Editing a minibinder against a MarR family regulator

A lone tryptophan sits on a helix of our target, a MarR family transcriptional regulator from Sphingomonas. The site around it includes arginines on the same helix and, farther along the chain, a long stretch rich in leucines and acidic residues. The binder is a three-helix design of 67 residues.

Target sequence: MHKRFDQSVAAIGITRSQWTLVAVIARRPGVTQREVAEILEISEASVGRSIDRLCSDGMLVRKPKEDDRRAYCIHLTDAADALLDRISTVAEAHEEALFAGFEPDDLARLEGYLDKLAANVAAAK

Starting binder: MSEEIEEIVDFLEFKEFFFERYRKNRGGDPDPDAERILRIYEKLLEIILFLSGDEQEYERFLRIFGP

Folding the sequences together gives this model.
Amino acid sequence: MHKRFDQSVAAIGITRSQWTLVAVIARRPGVTQREVAEILEISEASVGRSIDRLCSDGMLVRKPKEDDRRAYCIHLTDAADALLDRISTVAEAHEEALFAGFEPDDLARLEGYLDKLAANVAAAK
Amino acid sequence: MSEEIEEIVDFLEFKEFFFERYRKNRGGDPDPDAERILRIYEKLLEIILFLSGDEQEYERFLRIFGP
């Protein structure tokens, strides 16, 4: 499953590191480049090059942070919507294959079991 | 082993991110089954990362998906 998803997305022209970068930005609109580097545990220089590439491709824009002229806030563009639609279609197909035969009640029971396991794991920590 | 765990974390980041974005952008009712499936994926990964003993990937997961 993981390999097939990567292959499908690579055909769209996005590398694995670029997806991770895009995911962080989408969850945190207006996040700074420094914050992205901290979250991903990579250098600001490496993040900067990736953001430059995605800006050049029309996927991201930098906007100056109002209260810190040394920082830029990073945003997704409208052009990124078409890419997200294509990637979402691939993700939906993988999900349909994985959960073939599961009914909504089956999913609810599975989630409940996993909630108990996660709570037990957290308590053991 | 660490490389395989990183790939799983990257995939889940991608899937959670796209569900969250499309739910907000569609403006309609979310699909409760799709949202439940996403929570199932997150729980599976969290449990696997904890049991694997790869503390760096577990902490990375919490930074990206945690509160």

Nothing here was measured: the structures and outcomes are all computed predictions. Each step edits the template, meaning the best binder so far, and edits carry forward only when they improve on it.

Step 1. What does Tyr22Arg + Asn25Lys do? On the binder's first helix, Tyr22 hydrogen-bonds to target Asp85, while Asn25 only grazes target Asp81.

Result: The modelled interface improves, and both edits enter the template. Arg22 lies against target Glu92 and forms a salt bridge with Glu95, while Lys25 pairs with Asp85. Positive charge probably suits this acidic stretch, though neither edit can claim the gain alone.

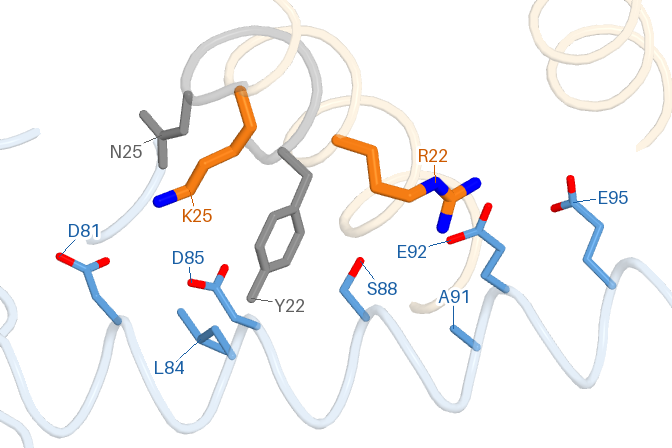
Tyr22Arg + Asn25Lys near target Asp85, Glu92 and Glu95, with old side chains in gray, new ones in orange and target residues in blue. In every panel, a dashed line is a polar contact in that particular model; some don't hold up in repeat predictions, and the text doesn't count them.

Step 2. How does Arg36Leu fare? On the second helix, Arg36 rests against target Leu107 and Ala108 and forms a salt bridge with Glu111.

Result: It scores below the template. Leucine touches the same residues but cannot pair with Glu111, which suggests that the charge matters.

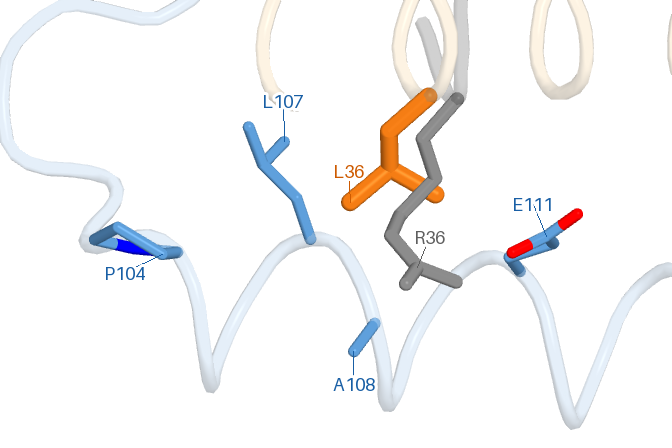
Arg36Leu beside target Leu107, Ala108 and Glu111.

Step 3. What about Glu13Ala + Arg22Gln? Glu13 hardly reaches target Arg16, while Arg22 has its salt bridge to target Glu95.

Result: The prediction is essentially unchanged, so the template stays. Ala13 and Gln22 make only glancing contact, and binder Glu16 gains a salt bridge to target Arg27. The bridge to Glu95 appears dispensable in this combination.

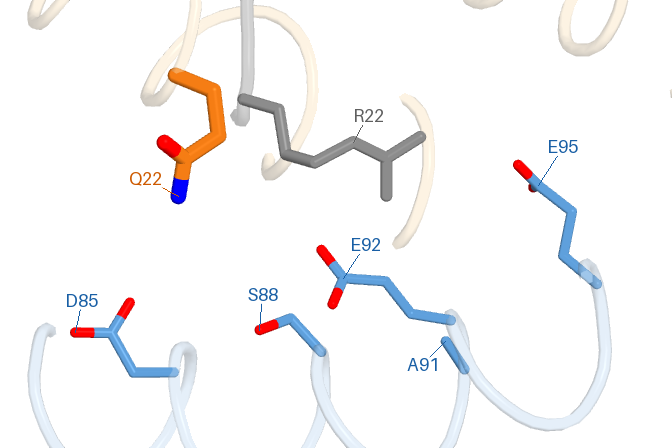
Arg22Gln with target Asp85, Glu92 and Glu95.

Step 4. What happens with Glu7Lys + Phe17Val? On the first helix, Glu7 touches target His2 and sits near the like-charged Asp6. Phe17 nestles among target Trp19, Ala23, Ala26 and Leu84.

Result: The pair scores about level with the template and is not kept. Lys7 meets another like charge, target Arg16, and the smaller Val17 reaches only target Ala26 and Arg27. New contacts elsewhere, including binder Phe14 against target Ala23, may offset the missing ring.

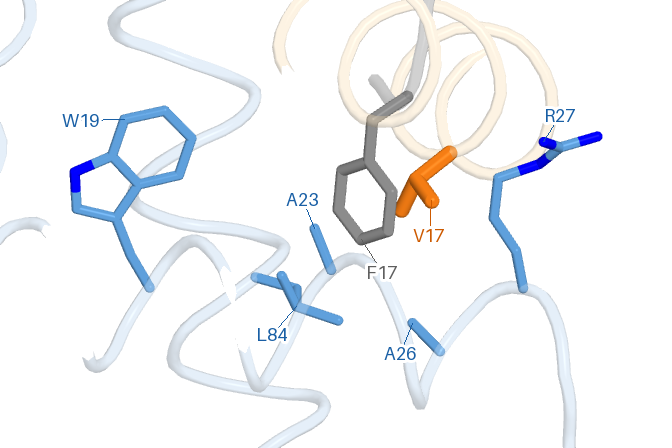
Phe17Val among target Trp19, Ala23, Ala26, Arg27 and Leu84.

Step 5. What is the effect of Lys15Gln? Lys15, also on the first helix, hydrogen-bonds to the backbone of target Ala91.

Result: The design is predicted to bind much more tightly and becomes the template. Gln15 keeps the hydrogen bond and also settles against Ala91, while binder Arg22 gains a bond to the backbone of target Ser88. A shorter, neutral side chain may fit more snugly, although these modest changes do not fully explain so large a gain.

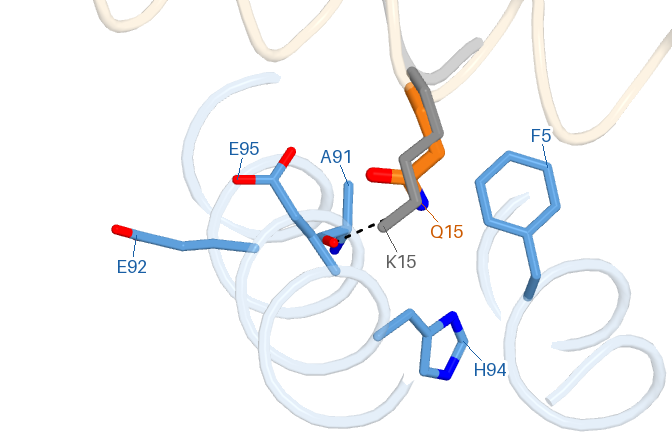
Lys15Gln near target Ala91, His94 and Glu95.

Step 6. How does Arg21Trp compare? Arg21, on the first helix, forms salt bridges with target Asp81 and Asp85 and leans on Leu84.

Result: There is no clear difference, and arginine stays. The tryptophan covers target Leu76, Asp81 and Leu84 and hydrogen-bonds to Asp85, so added packing plausibly makes up for the lost charge pairs.

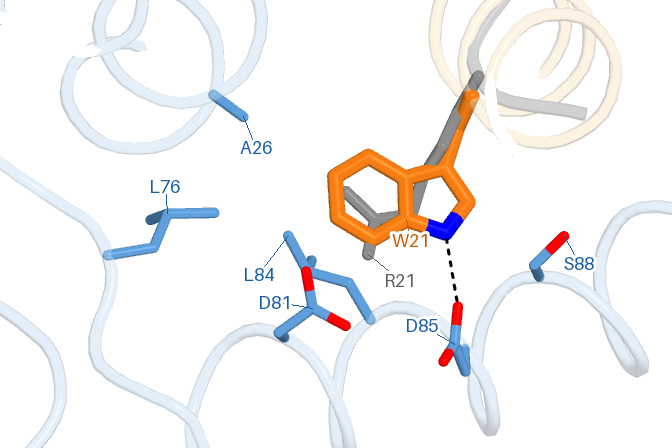
Arg21Trp with target Leu76, Asp81, Leu84 and Asp85.

Step 7. What comes of Glu7Lys + Arg36Leu? Glu7 contacts target His2, and Arg36 pairs with target Glu111.

Result: The modelled interface deteriorates. Lys7 stays against His2 and adds a backbone hydrogen bond, while Leu36 gives up the salt bridge. Since Arg36Leu also lost ground alone, it is the likelier cause.

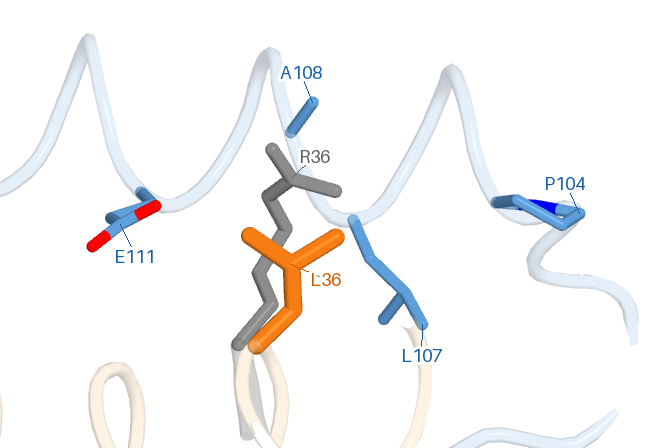
Arg36Leu facing target Pro104, Leu107, Ala108 and Glu111.

Step 8. What does Gln15Ser + Phe17Ile do? Gln15 bonds to target Ala91, and Phe17 spans target Trp19, Ala23, Ala26, Arg27 and Leu84.

Result: Binding is predicted to weaken. Ser15 has no lasting contact with the target, and Ile17 loses Trp19 and Leu84. With valine tolerated at position 17 in step 4, suspicion falls on serine being too short to reach Ala91, but the edits are not separated.

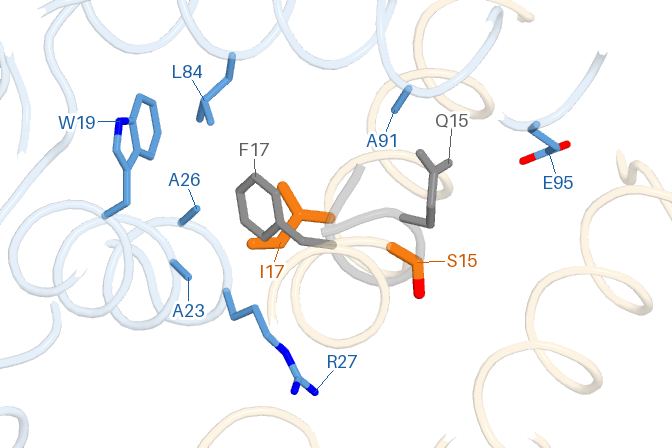
Gln15Ser + Phe17Ile near target Trp19, Ala23, Leu84 and Ala91.

Step 9. And Glu42Lys? Glu42 sits on the second helix and makes no consistent contact with the target.

Result: The charge reversal scores below the template. Lys42 does not engage the target either. Binder Phe17 loses target Leu84 and binder Asp33 loses target Leu107, but nothing at the edited position explains the drop.

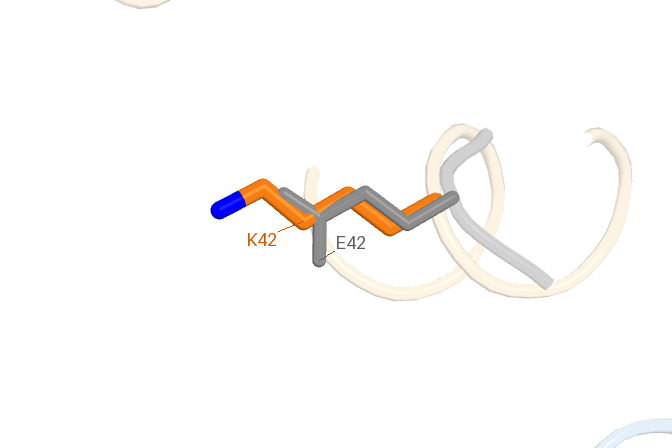
Glu42Lys, with no target residue near enough to draw.

Step 10. How does Ile40Trp fare? Ile40, on the second helix, fits against target Leu110, Glu111 and Leu114.

Result: It is predicted to destabilize the complex severely. Trp40 reaches target Leu98 and Phe99, but binder Leu44 loses target Leu114, and binder Ile64 loses a backbone hydrogen bond to target Arg27. The bulky ring may wedge the surfaces apart, a reminder that a side chain can touch more and still fit less well.

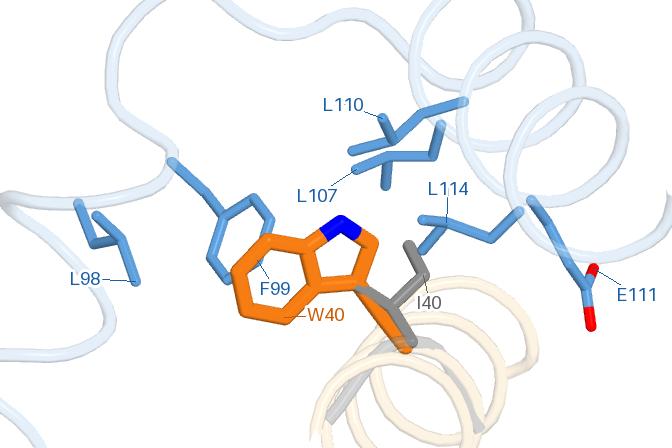
Ile40Trp among target Leu98, Phe99, Leu110 and Leu114.

Step 11. What happens with Arg39Ser + Arg63Tyr? Arg39, on the second helix, pairs with target Glu111. Arg63, on the third, pairs with target Glu41 and hydrogen-bonds to the backbone of target Ile39.

Result: The design is predicted to bind more weakly. Ser39 hydrogen-bonds to Glu111 and Tyr63 rests on Ile39, but both salt bridges are gone. Either loss could be responsible.

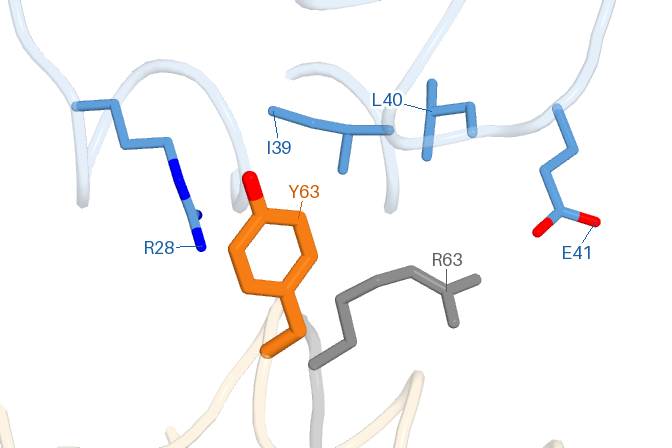
Arg63Tyr beside target Arg28, Ile39 and Glu41.

Step 12. What about Phe17Met + Lys43Asn? Phe17 occupies its patch beside target Trp19. Lys43, on the second helix, lies over target Leu114 and pairs with Glu111 and Asp115.

Result: Together they score below the template. Met17 retains only target Ala23, and Asn43 trades the salt bridges for a hydrogen bond to Asp115. Thinner packing at position 17 and lost charge at 43 may both contribute.

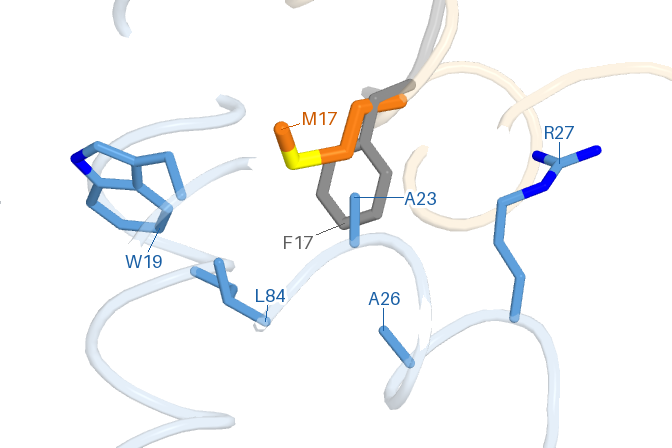
Phe17Met with target Trp19, Ala23, Arg27 and Leu84.

Step 13. How does Tyr41Leu + Ile64Gln compare? Tyr41, on the second helix, hydrogen-bonds to target Glu95 and touches Phe99. Ile64, on the third, sits against target Thr20, Val24 and Leu40.

Result: The pair is predicted to destabilize the complex. Leu41 keeps Phe99 but has no hydroxyl to offer Glu95, and Gln64 merely brushes the target. A polar amide probably suits that largely nonpolar patch poorly, though its share of the loss is unknown.

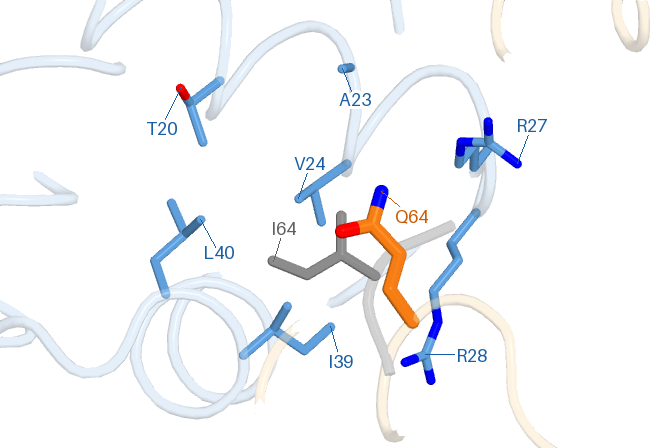
Ile64Gln near target Thr20, Val24, Arg27 and Leu40.

Step 14. What is the effect of Arg22Leu + Leu44Tyr? Arg22 engages target Ser88, Glu92 and Glu95, while Leu44, on the second helix, meets target Leu114.

Result: The interface deteriorates in the model. Leu22 touches Ser88 and Glu92 without polar bonds, and Tyr44 finds no stable partner. Arg22 was replaced at no net cost in step 3, so the lost packing at position 44 may matter more.

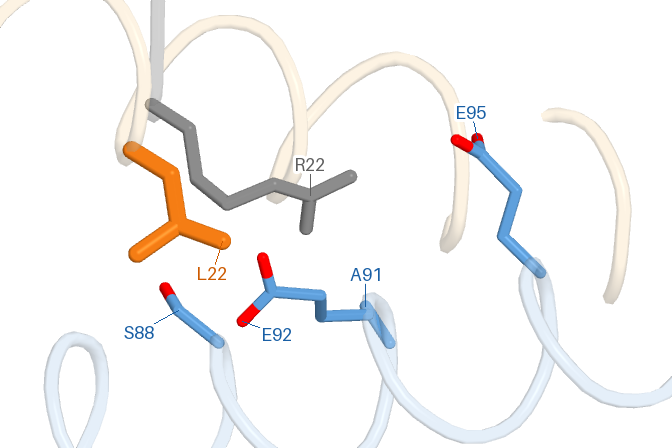
Arg22Leu beside target Ser88, Glu92 and Glu95.

Step 15. What comes of Arg36Phe + Arg60Ser? Arg36 holds its salt bridge to target Glu111, while Arg60, on the third helix, just skims target Thr20 and Leu40.

Result: Weaker binding is predicted. Phe36 keeps the arginine's neighbours without the salt bridge, and Ser60 falls out of contact. This echoes leucine at position 36, although the serine may also play a part.

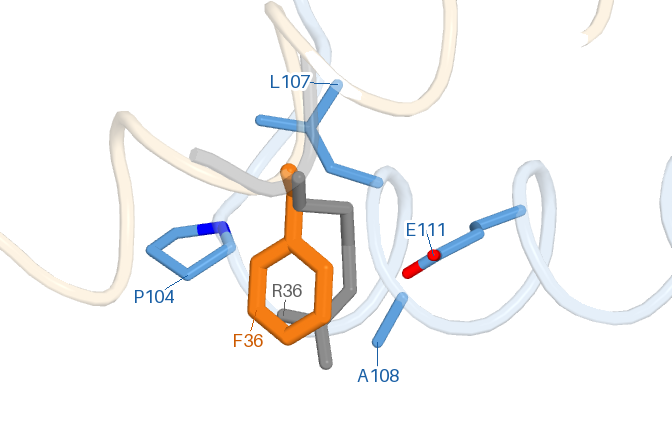
Arg36Phe with target Leu107, Ala108 and Glu111.

Step 16. What does Glu7Gln + Arg36Leu do? Glu7 lies against target His2, and Arg36 against target Leu107, Ala108 and Glu111.

Result: The variant scores below the template. Gln7 still touches His2, and Leu36 again packs without a charge pair. Every design lacking Arg36 has lost ground, which points to its bridge with Glu111.

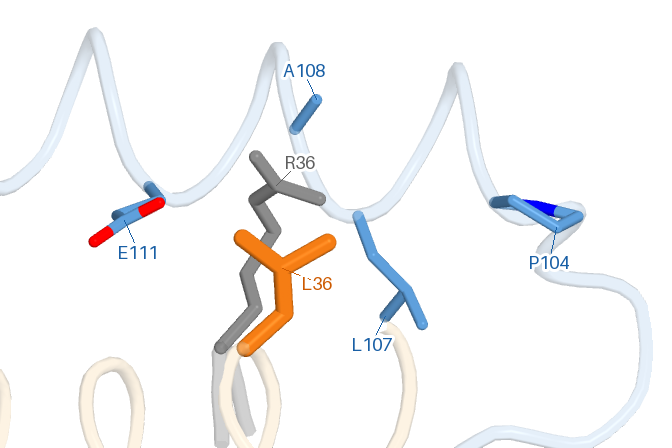
Arg36Leu near target Leu107, Ala108 and Glu111.

Step 17. How does Phe17Met + Phe18Gln fare? Both rings touch target Trp19 and Leu84, and Phe18 extends to target Ile87, Ser88 and Ala91.

Result: The complex is predicted to be less stable. Met17 keeps most of its patch but loses Trp19, while Gln18 retains only Leu84, bonding to its backbone. Losing the broad nonpolar contact of Phe18 is a plausible cause, though it is not tested alone.

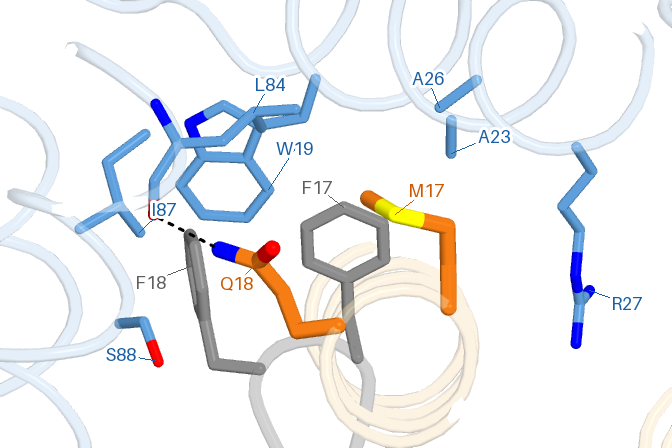
Phe17Met + Phe18Gln among target Trp19, Ala23, Leu84 and Ile87.

Step 18. What happens with Phe14Asp + Phe50Asp? Phe14, on the first helix, contacts target Phe5, Trp19 and Ile87. Phe50, on the second, lies against target Val121 and Lys125.

Result: The pair scores above the template, and both edits are kept. Asp14 forms a salt bridge with target Arg16, hydrogen-bonds to Trp19 and touches Val9. Asp50 stays on Val121 and pairs with Lys125. Each carboxylate finds a positive partner, which probably repays the loss of the rings, though their separate effects are unknown.

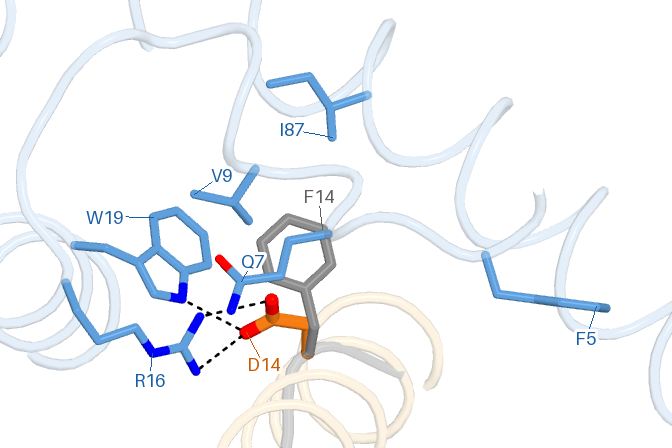
Phe14Asp beside target Val9, Arg16 and Trp19.

The best design carries Phe14Asp + Lys15Gln + Tyr22Arg + Asn25Lys + Phe50Asp. It scores far above the start, and its interface is predicted with confidence.

Final binder: MSEEIEEIVDFLEDQEFFFERRRKKRGGDPDPDAERILRIYEKLLEIILDLSGDEQEYERFLRIFGP

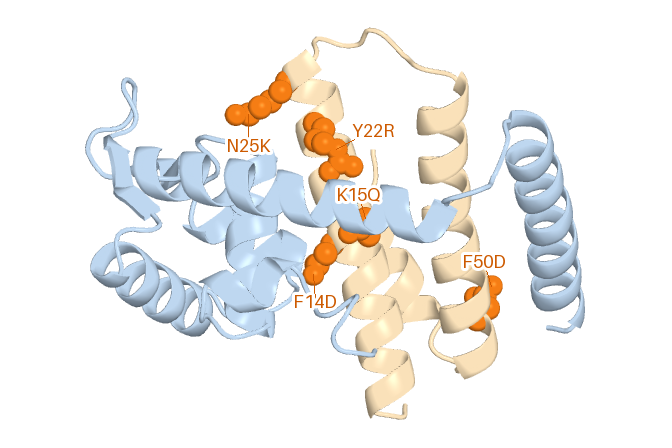
The final complex, with the target in pale blue, the binder in pale orange and side chains that differ from the start as orange spheres.

What does this target want from a binder? The predictions favor charges matched to each part of the site. Positive binder residues at 21, 22 and 25 face target Asp81, Asp85 and Glu95, although 21 tolerates tryptophan and 22 tolerates glutamine alongside Glu13Ala. Those at 36, 39 and 43 face target Glu111 and Asp115, and binder Arg63 meets target Glu41; the evidence is firmest for Arg36. Aspartates at 14 and 50, favored as a pair, answer target Arg16 and Lys125. Neutral glutamine at 15, bonded to the backbone of target Ala91, gives the largest predicted gain.

Between these polar contacts, the models favor well-fitted nonpolar side chains: binder Phe17 and Phe18 beside the target's tryptophan, Ile40 and Leu44 on target Leu114, and Ile64 on target Val24, with binder Tyr41 adding both packing and a hydrogen bond. Most of that evidence comes from paired edits, and position 17 shows some latitude. The predictions argue against trading the charge at 36 for a nonpolar group, against lysine at 42, and most strongly against a ring as bulky as tryptophan at 40.